# Fitting a minibinder to a hydrophobic patch edged with arginines

The target, a helix-turn-helix transcriptional regulator from Deinococcus, offers a mostly helical site where aromatic and aliphatic side chains lie among arginines. A binder must cover the nonpolar surface while accommodating positive charges that are costly to strip of water. Here a 69-residue minibinder faces that problem with its first two helices. All structures are predicted, and every verdict on binding is computed from them rather than measured.

Target sequence: MTETAPPLSAPEAGEFLRRKLRERGLTQAQLAARAGIPDPGYLSHLLKGRVNVAGSKYLRAIAGVLGLTAGELRRINPALVVEEVALPALPSPDIPEGLREAGERYAAVDPLIAHPKVQAALAQAGNFYGRGPQTAPEWFRYFTSVREWIEVDP

Starting binder sequence: SLRRRIEEAERLVDRLSKRYDEEGREEELIDFFRDYLAVKDEVAAAESEEEKERILRRAIRRYERLLAQ

Predicted complex (target, then binder):
């Protein structure tokens, strides 16, 4: 995936992180504690944009505490090698085994079935009359019926 | 109607995919899902309901033949 936009500036990254803090209901002190940042003043500088968080050794820990997506993290530092597996994550929704298997078996048909956001969106679809999809093929067939409505970042 | 054709196609896809899976025909199942996604893309690209229905009817006939085997 190639980002065409420039990375966020230090002030832009700081503002983005402050917005995420508000969304998560965390104080700066709580973020520092959870991310293992011993100097709260250093975190304050990152959040104010006086130091660009992109170069901070704490960036991955901050991203994990705030639940940043891979795309969001790349907006801050495009040089990071980021896979969803590499980020400490918010608790994922429970993924039914058949859905996980559909992602494994049918990624060659459409890689979106394996995408973590698609998996999560499908798992959270709860309005099945009757038992809903159970097996991998049933989940994939369901995915084909709703895939145009599933929003993921390119 | 277009909606009726879509529902008909989905029922056939459910039946074929179930058969291929139960019979352990994994490569055929993968090829079938590729075909169905291509059909859906072709329908989405079509400019009129008449063309969309024609694409679906052609696919439905193909799937019915596969089920008859």
């Amino acid at each position: 995936m190639t980002e065409t936009a420039p990375p966020l500036s230090a002030p832009e990254a700081g503002e983005f992180l402050r917005r995420k803090l508000r969304e998560r209901g965390l104080t700066q002190a709580q973020l520092a504690a959870r991310a293992g940042i011993p100097d709260p003043g250093y975190l304050s500088h990152l959040l104010k944009g006086r130091v660009n968080v992109a170069g901070s050794k704490y960036l991955r820990a901050i991203a994990g505490v705030l639940g940043l997506t891979a795309g969001e993290l790349r907006r801050i530092n495009p040089a990071l090698v980021v896979e969803e597996v590499a980020l400490p994550a918010l608790p994922s929704p429970d993924i039914p085994e058949g859905l996980r298997e559909a992602g494994e078996r049918y990624a060659a048909v459409d890689p979106l079935i394996a995408h973590p956001k698609v998996q999560a969106a499908l798992a959270q679809a709860g309005n099945f009359y009757g038992r809903g999809p159970q097996t991998a093929p049933e989940w994939f067939r369901y995915f084909t019926s709703v895939r145009e409505w599933i929003e993921v970042d390119p | 109607s277009l909606r009726r054709r879509i529902e008909e196609a989905e029922r056939l896809v459910d039946r074929l995919s179930k058969r291929y899976d139960e019979e352990g025909r994994e490569e055929e199942l993968i090829d079938f899902f590729r075909d169905y996604l291509a059909v859906k893309d072709e329908v989405a690209a079509a400019e009129s309901e008449e063309e969309k229905e024609r694409i679906l009817r052609r696919a439905i006939r193909r799937y019915e033949r596969l089920l008859a085997q």

Each mutant is made from, and compared with, the working design, meaning the best design so far. Mutations always refer to the binder.

## The middle of helix 2 and a loop beyond it

F33Y ranks worse than the starting design. The binder's F33, on helix 2, nestles among the target's Y106, V109, P137 and F140. Tyrosine keeps the ring and adds a hydroxyl, which needs a hydrogen-bond partner if buried. That need may go unmet in this sequence, but the mutant cannot be placed reliably enough to tell.

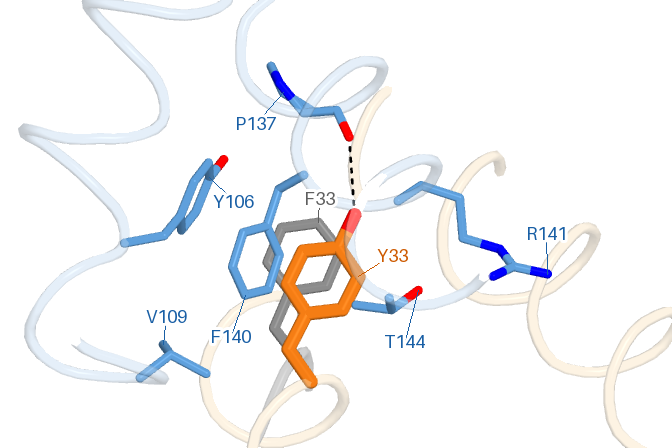
F33Y beside the target's Y106, V109, P137 and F140, with the old side chain gray, the new one orange and target residues blue. The close-ups each come from a single predicted structure, whose polar contacts are dashed; a bond that most other predictions lack is treated as absent in the text.

F33V is expected to be a far weaker binder. No dependable binding geometry emerges for it. Valine is nonpolar but short, so it probably cannot span the target surface that phenylalanine covers, and its branched shape is also less suited to a helix.

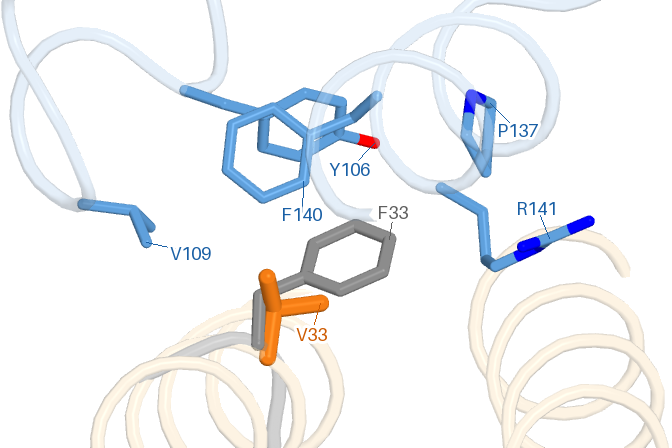
F33V, laid onto the earlier design's pose, with the target's Y106, V109, P137 and F140.

L37Q also ranks far worse. One turn along helix 2, the binder's L37 lies against the target's F140, T144 and R147. The mutant's placement is uncertain, but a reasonable inference is that a polar amide is a poor substitute for leucine's hydrocarbon next to an aromatic ring.

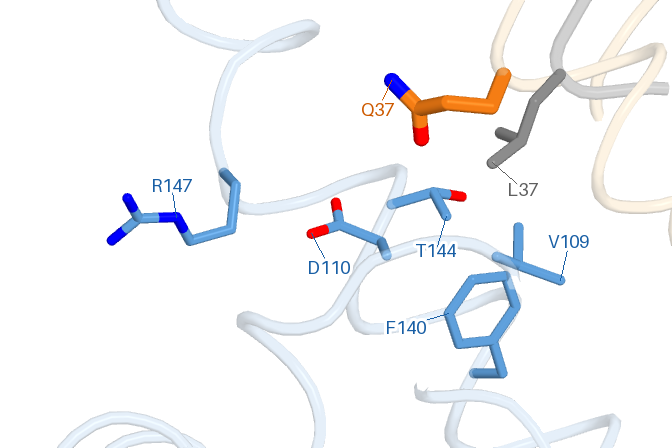
L37Q with the target's V109, D110, F140, T144 and R147.

E47G leaves the ranking about where it was. Position 47 sits in a binder loop, where neither glutamate nor glycine keeps in contact with the target. The starting sequence remains the working design.

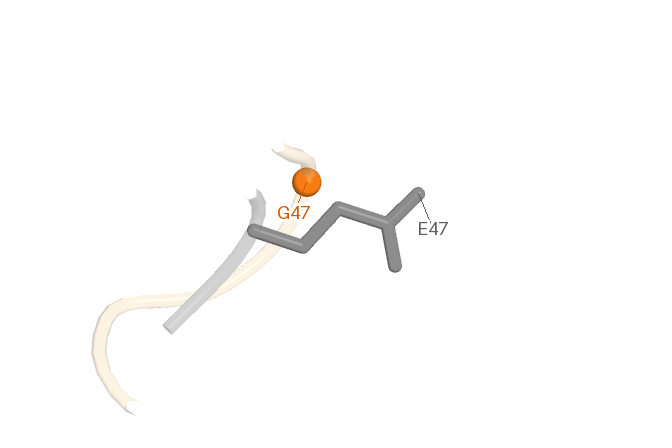
E47G, with no target residue near enough to draw.

With F33M, the design is expected to be a weaker binder. Methionine is long and nonpolar, yet the prediction does not settle on a convincing complex. Its flexible chain may fill the space between the target's Y106 and F140 less well than a flat, rigid ring.

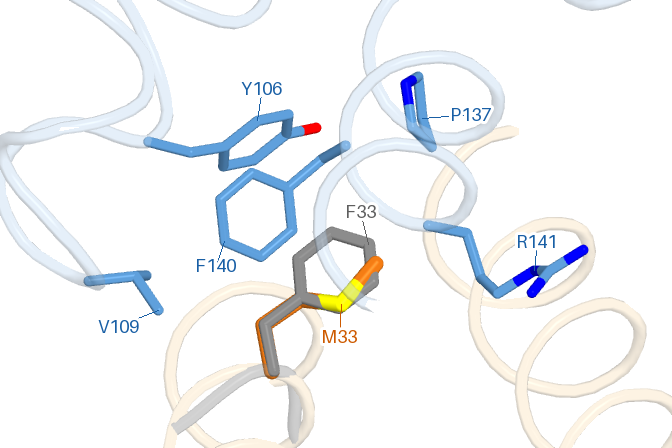
F33M, superimposed on the earlier design's pose, with the target's Y106, V109, P137 and F140.

## The rim along both helices

S17V ranks better. The binder's serine, on helix 1, has no lasting contact with the target, whereas valine just grazes the target's P137 and R141. A little more nonpolar surface beside the proline may help, although such light contact is only a partial explanation. S17V enters the working design.

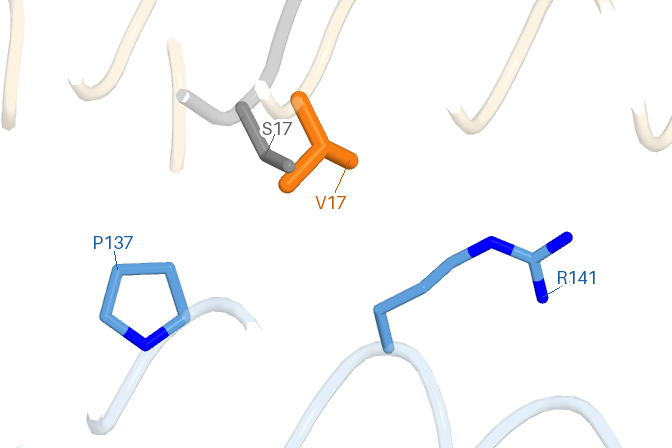
S17V with the target's P137 and R141.

R34L is expected to be a far weaker binder. The binder's R34, on helix 2, rests against the target's V109, and in the starting model it also donates a hydrogen bond to the backbone of target A108. Leucine cannot offer that bond or the same reach. Either loss could matter, as could the missing charge, but without a trustworthy model of the mutant complex the cause stays open.

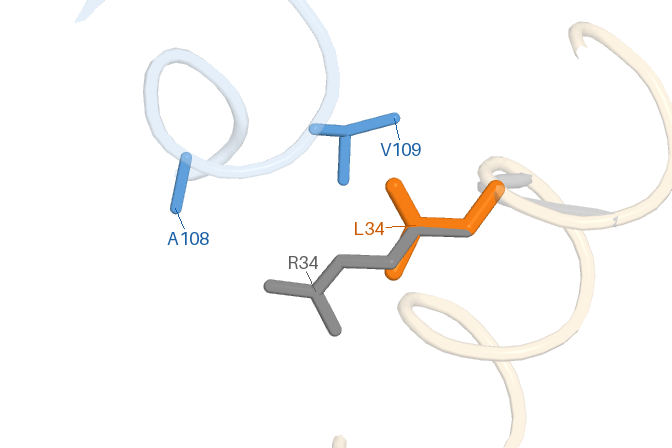
R34L, laid onto the earlier design's pose, with the target's A108 and V109.

E10Y ranks worse. On helix 1, the binder's E10 makes a salt bridge and a backbone hydrogen bond to the target's R141, which tyrosine only brushes. Elsewhere, binder V17 settles onto target P137, while binder L37 loses contact with target D110. Giving up the charge pairing is the likeliest cost.

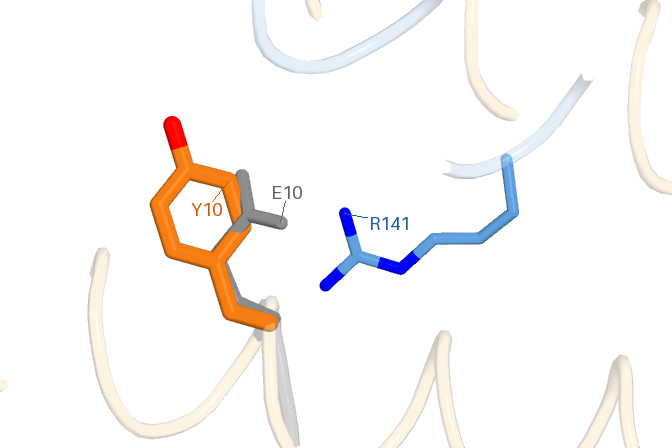
E10Y with the target's R141, the old binder laid onto the new pose.

K40L is expected to be a stronger binder. The lysine on helix 2 only skims the target's T144 and E148, while leucine packs against T144. The binder's E10 and V17 also gain packing against the target's R141 and P137, respectively. Threonine carries a methyl group as well as a hydroxyl, so a compact nonpolar neighbor plausibly suits it better than a mobile, charged one. The working design now carries S17V+K40L.

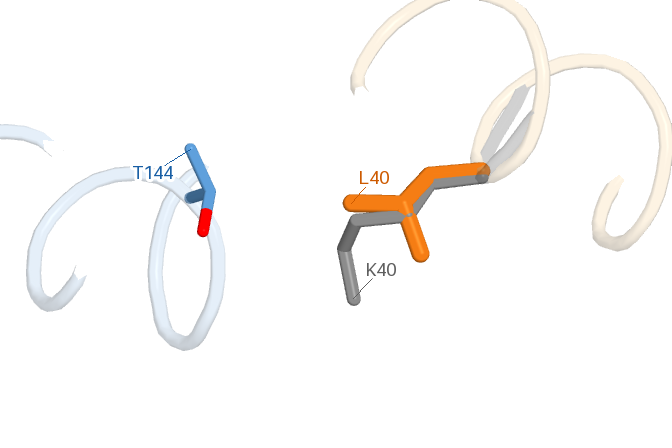
K40L with the target's T144, the old binder laid onto the new pose.

## The loop and the two ends of helix 2

E47G, made in this new background, again ranks about the same. Neither residue at this loop position engages the target, and the glutamate stays.

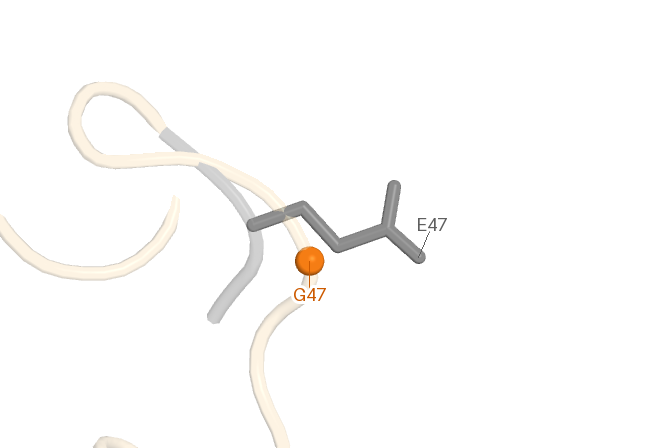
E47G in close-up, with no target residue within drawing range.

The double mutant E26Q+F33V ranks far worse. Early in helix 2, the binder's E26 forms a salt bridge with the target's R105. Glutamine removes that charge while valine removes the central ring, and no reliable complex is predicted. F33V alone is already very damaging in the starting sequence, so this result says little about E26Q.

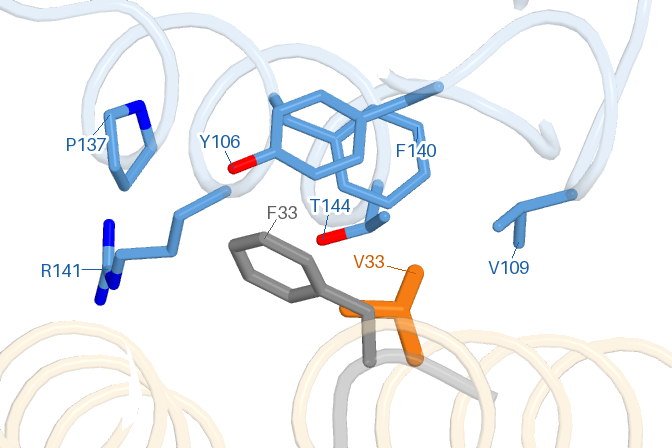
F33V from E26Q+F33V, with the target's Y106, V109, P137 and F140.

L29E is expected to be a weaker binder. The binder's L29 leans on the target's P137. Glutamate keeps that contact and both packs against and hydrogen-bonds to target Y106. The binder also gains a salt bridge from E10 to target R141 and packing from E26 on target R105, while target V109 exchanges its contact with binder R34 for one with L37. These gains do not explain the decline. Possibly, partly burying a carboxylate costs more than the new interactions repay.

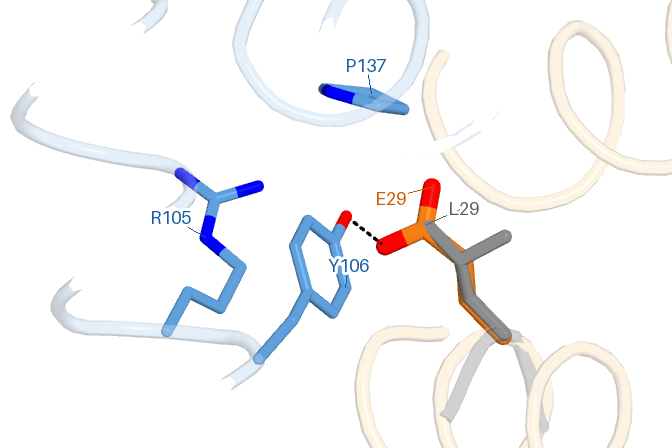
L29E with the target's R105, Y106 and P137.

D41S ranks worse. Toward the other end of helix 2, the binder's D41 makes a salt bridge with the target's R147. Serine holds no contact with the target, and binder L37 loses its packing against R147 too. This suggests that the aspartate both pairs with the arginine and holds it where the leucine can reach it.

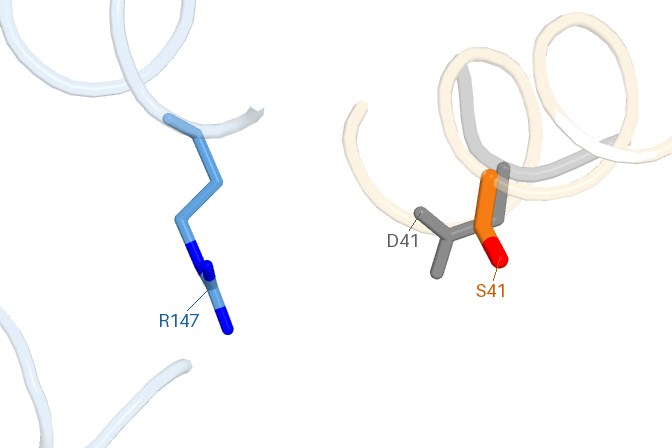
D41S with the target's R147.

D41W, at the same position, is expected to be a far weaker binder. Despite its size, tryptophan makes only glancing contact with target R147, and both the salt bridge and the binder's L37 contact with that arginine disappear again. Neither a small nor a large neutral residue replaces the acid, which points to charge as the useful property. Bulk may add a further penalty.

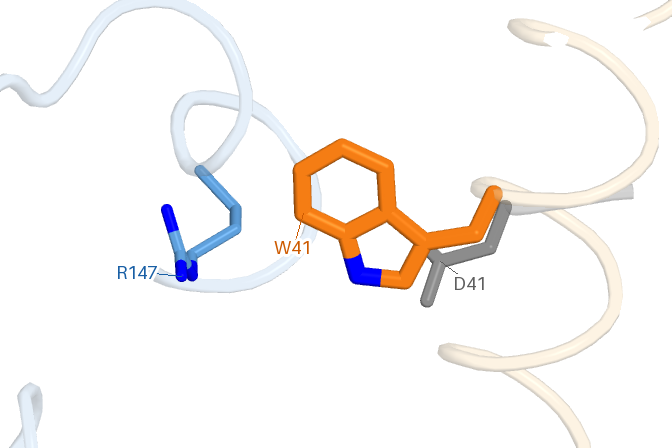
D41W with the target's R147.

## The edge of the site and its surroundings

D21E produces no real change in rank. The binder's D21, on helix 1, lies against the target's P137. The longer glutamate keeps this contact and reaches target T135, packing against it and forming a hydrogen bond, while binder E26 gains a hydrogen bond to target Y106. However, the new carboxylate also approaches the target's E138, and repulsion may cancel the benefit. The working design keeps D21.

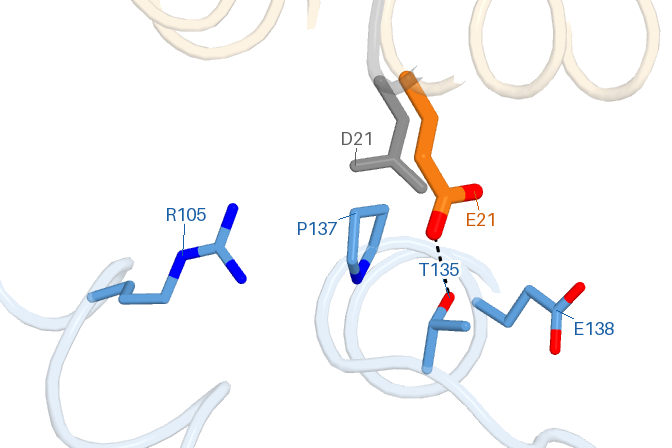
D21E with the target's R105, T135, P137 and E138.

I6R+A44K ranks better. Position 6 is on helix 1 and position 44 on helix 2, and neither makes persistent contact with the target before or after mutation, so the contacts do not explain the result. An effect on the binder's own helices or overall charge is conceivable, and neither mutation can be credited alone. Both join S17V and K40L in the working design.

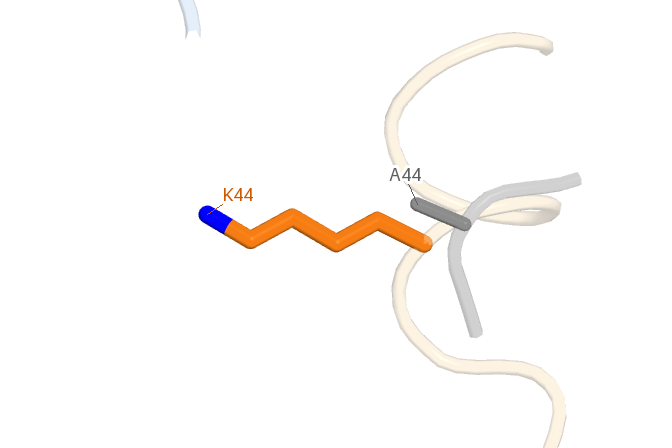
A44K from I6R+A44K, with no target residue near enough to draw.

## Where the patch meets the arginines

E10N+L29R is expected to be a far weaker binder. At binder position 10, packing against the target's R141 gives way to hydrogen bonds with it. At position 29, arginine retains contact with target P137 and hydrogen-bonds to target Y106, but brings a positive charge close to target R105. Binder V13 also gains contact with R141, while binder D21 loses P137. Repulsion between the arginines is a plausible cause, and a preference for a nonpolar residue at 29 would fit L29E as well, but the two mutations are not separated here.

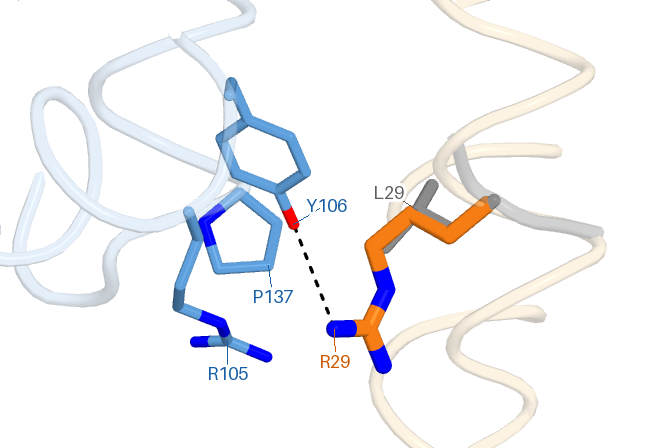
L29R from E10N+L29R, with the target's R105, Y106 and P137.

E26D+F33Y ranks about level with the working design. The shorter acid at binder position 26 loses the salt bridge and scarcely reaches the target's R105. Tyrosine at 33 packs against the target's Y106, V109, F140, R141 and T144, and hydrogen-bonds to the backbone of P137 and R141. Those bonds may offset the lost charge pair. Since F33Y alone ranks worse in the starting sequence, tolerance of the hydroxyl seems to depend on the surrounding design. Neither mutation is kept.

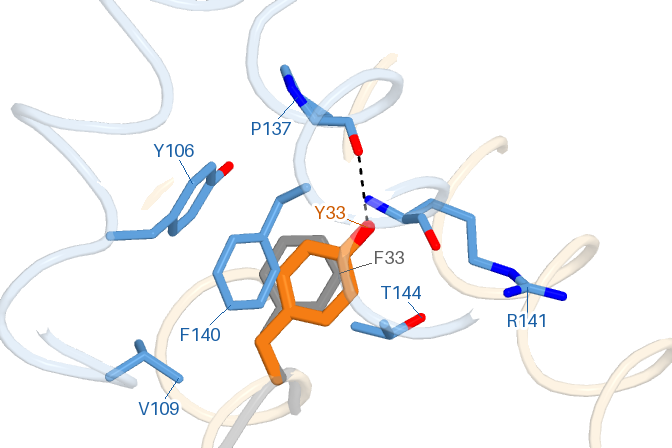
F33Y from E26D+F33Y, with the target's Y106, V109, P137, F140, R141 and T144.

For E10Q+I30V, the expectation is a weaker binder. Glutamine at binder position 10 still lies against the target's R141, and valine at 30, on helix 2, still meets the target's Y106. With the partners unchanged, the contacts offer no clear explanation. The loss of negative charge near an arginine, a smaller nonpolar surface against the tyrosine, or both could be responsible.

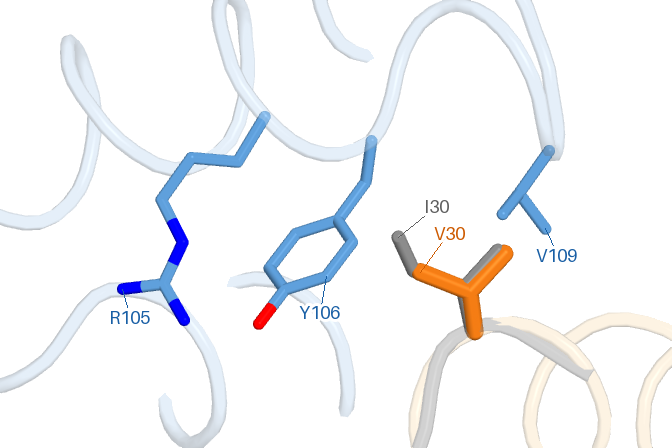
I30V from E10Q+I30V, with the target's R105, Y106 and V109.

## The whole interface

The best design overall is I6R+S17V+K40L+A44K. It ranks far better than the start, and its interface is predicted with moderate confidence.

Final binder sequence: SLRRRREEAERLVDRLVKRYDEEGREEELIDFFRDYLAVLDEVKAAESEEEKERILRRAIRRYERLLAQ

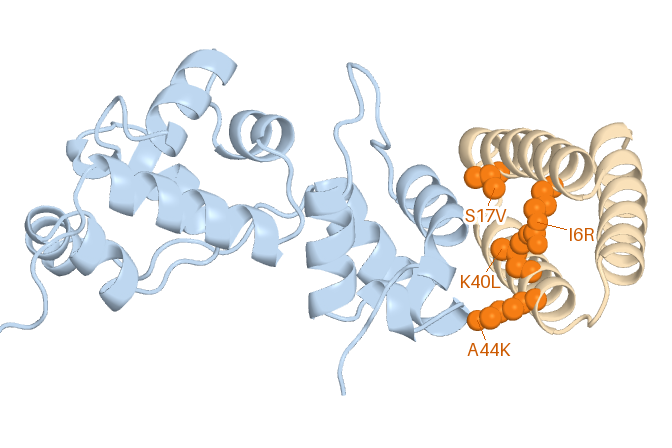
The final complex, with the target pale blue, the binder pale orange and side chains that differ from the start as orange spheres.

The predictions favor a nonpolar center on the binder's helix 2. F33 covers the target's Y106, V109, P137 and F140, and L37 extends the contact across the target's D110, F140, T144 and R147. Alongside them, binder L29, I30 and Y36 meet target P137, Y106 and T144, respectively. Position 33 does best with an aromatic ring, phenylalanine being the safer choice, and leucine is preferred over the polar or charged residues tried at 29 and 37.

Around that center, the models favor acids facing the target's arginines: binder E26 for R105, D41 for R147, and D14, with E10 nearby, for R141. Modest nonpolar side chains, valine at 17 and leucine at 40, are favored at the binder's rim, although neither is a steady contact in the final model. R6 and K44 are favored as a pair, for reasons the interface does not reveal.

The predictions argue against removing the ring at binder position 33, placing charge at 29, replacing R34 with leucine, or giving up the acid at 10 or 41. Extra hydrogen bonds alone do not earn a better rank here, so each should be weighed against the charge it buries or brings near a like charge.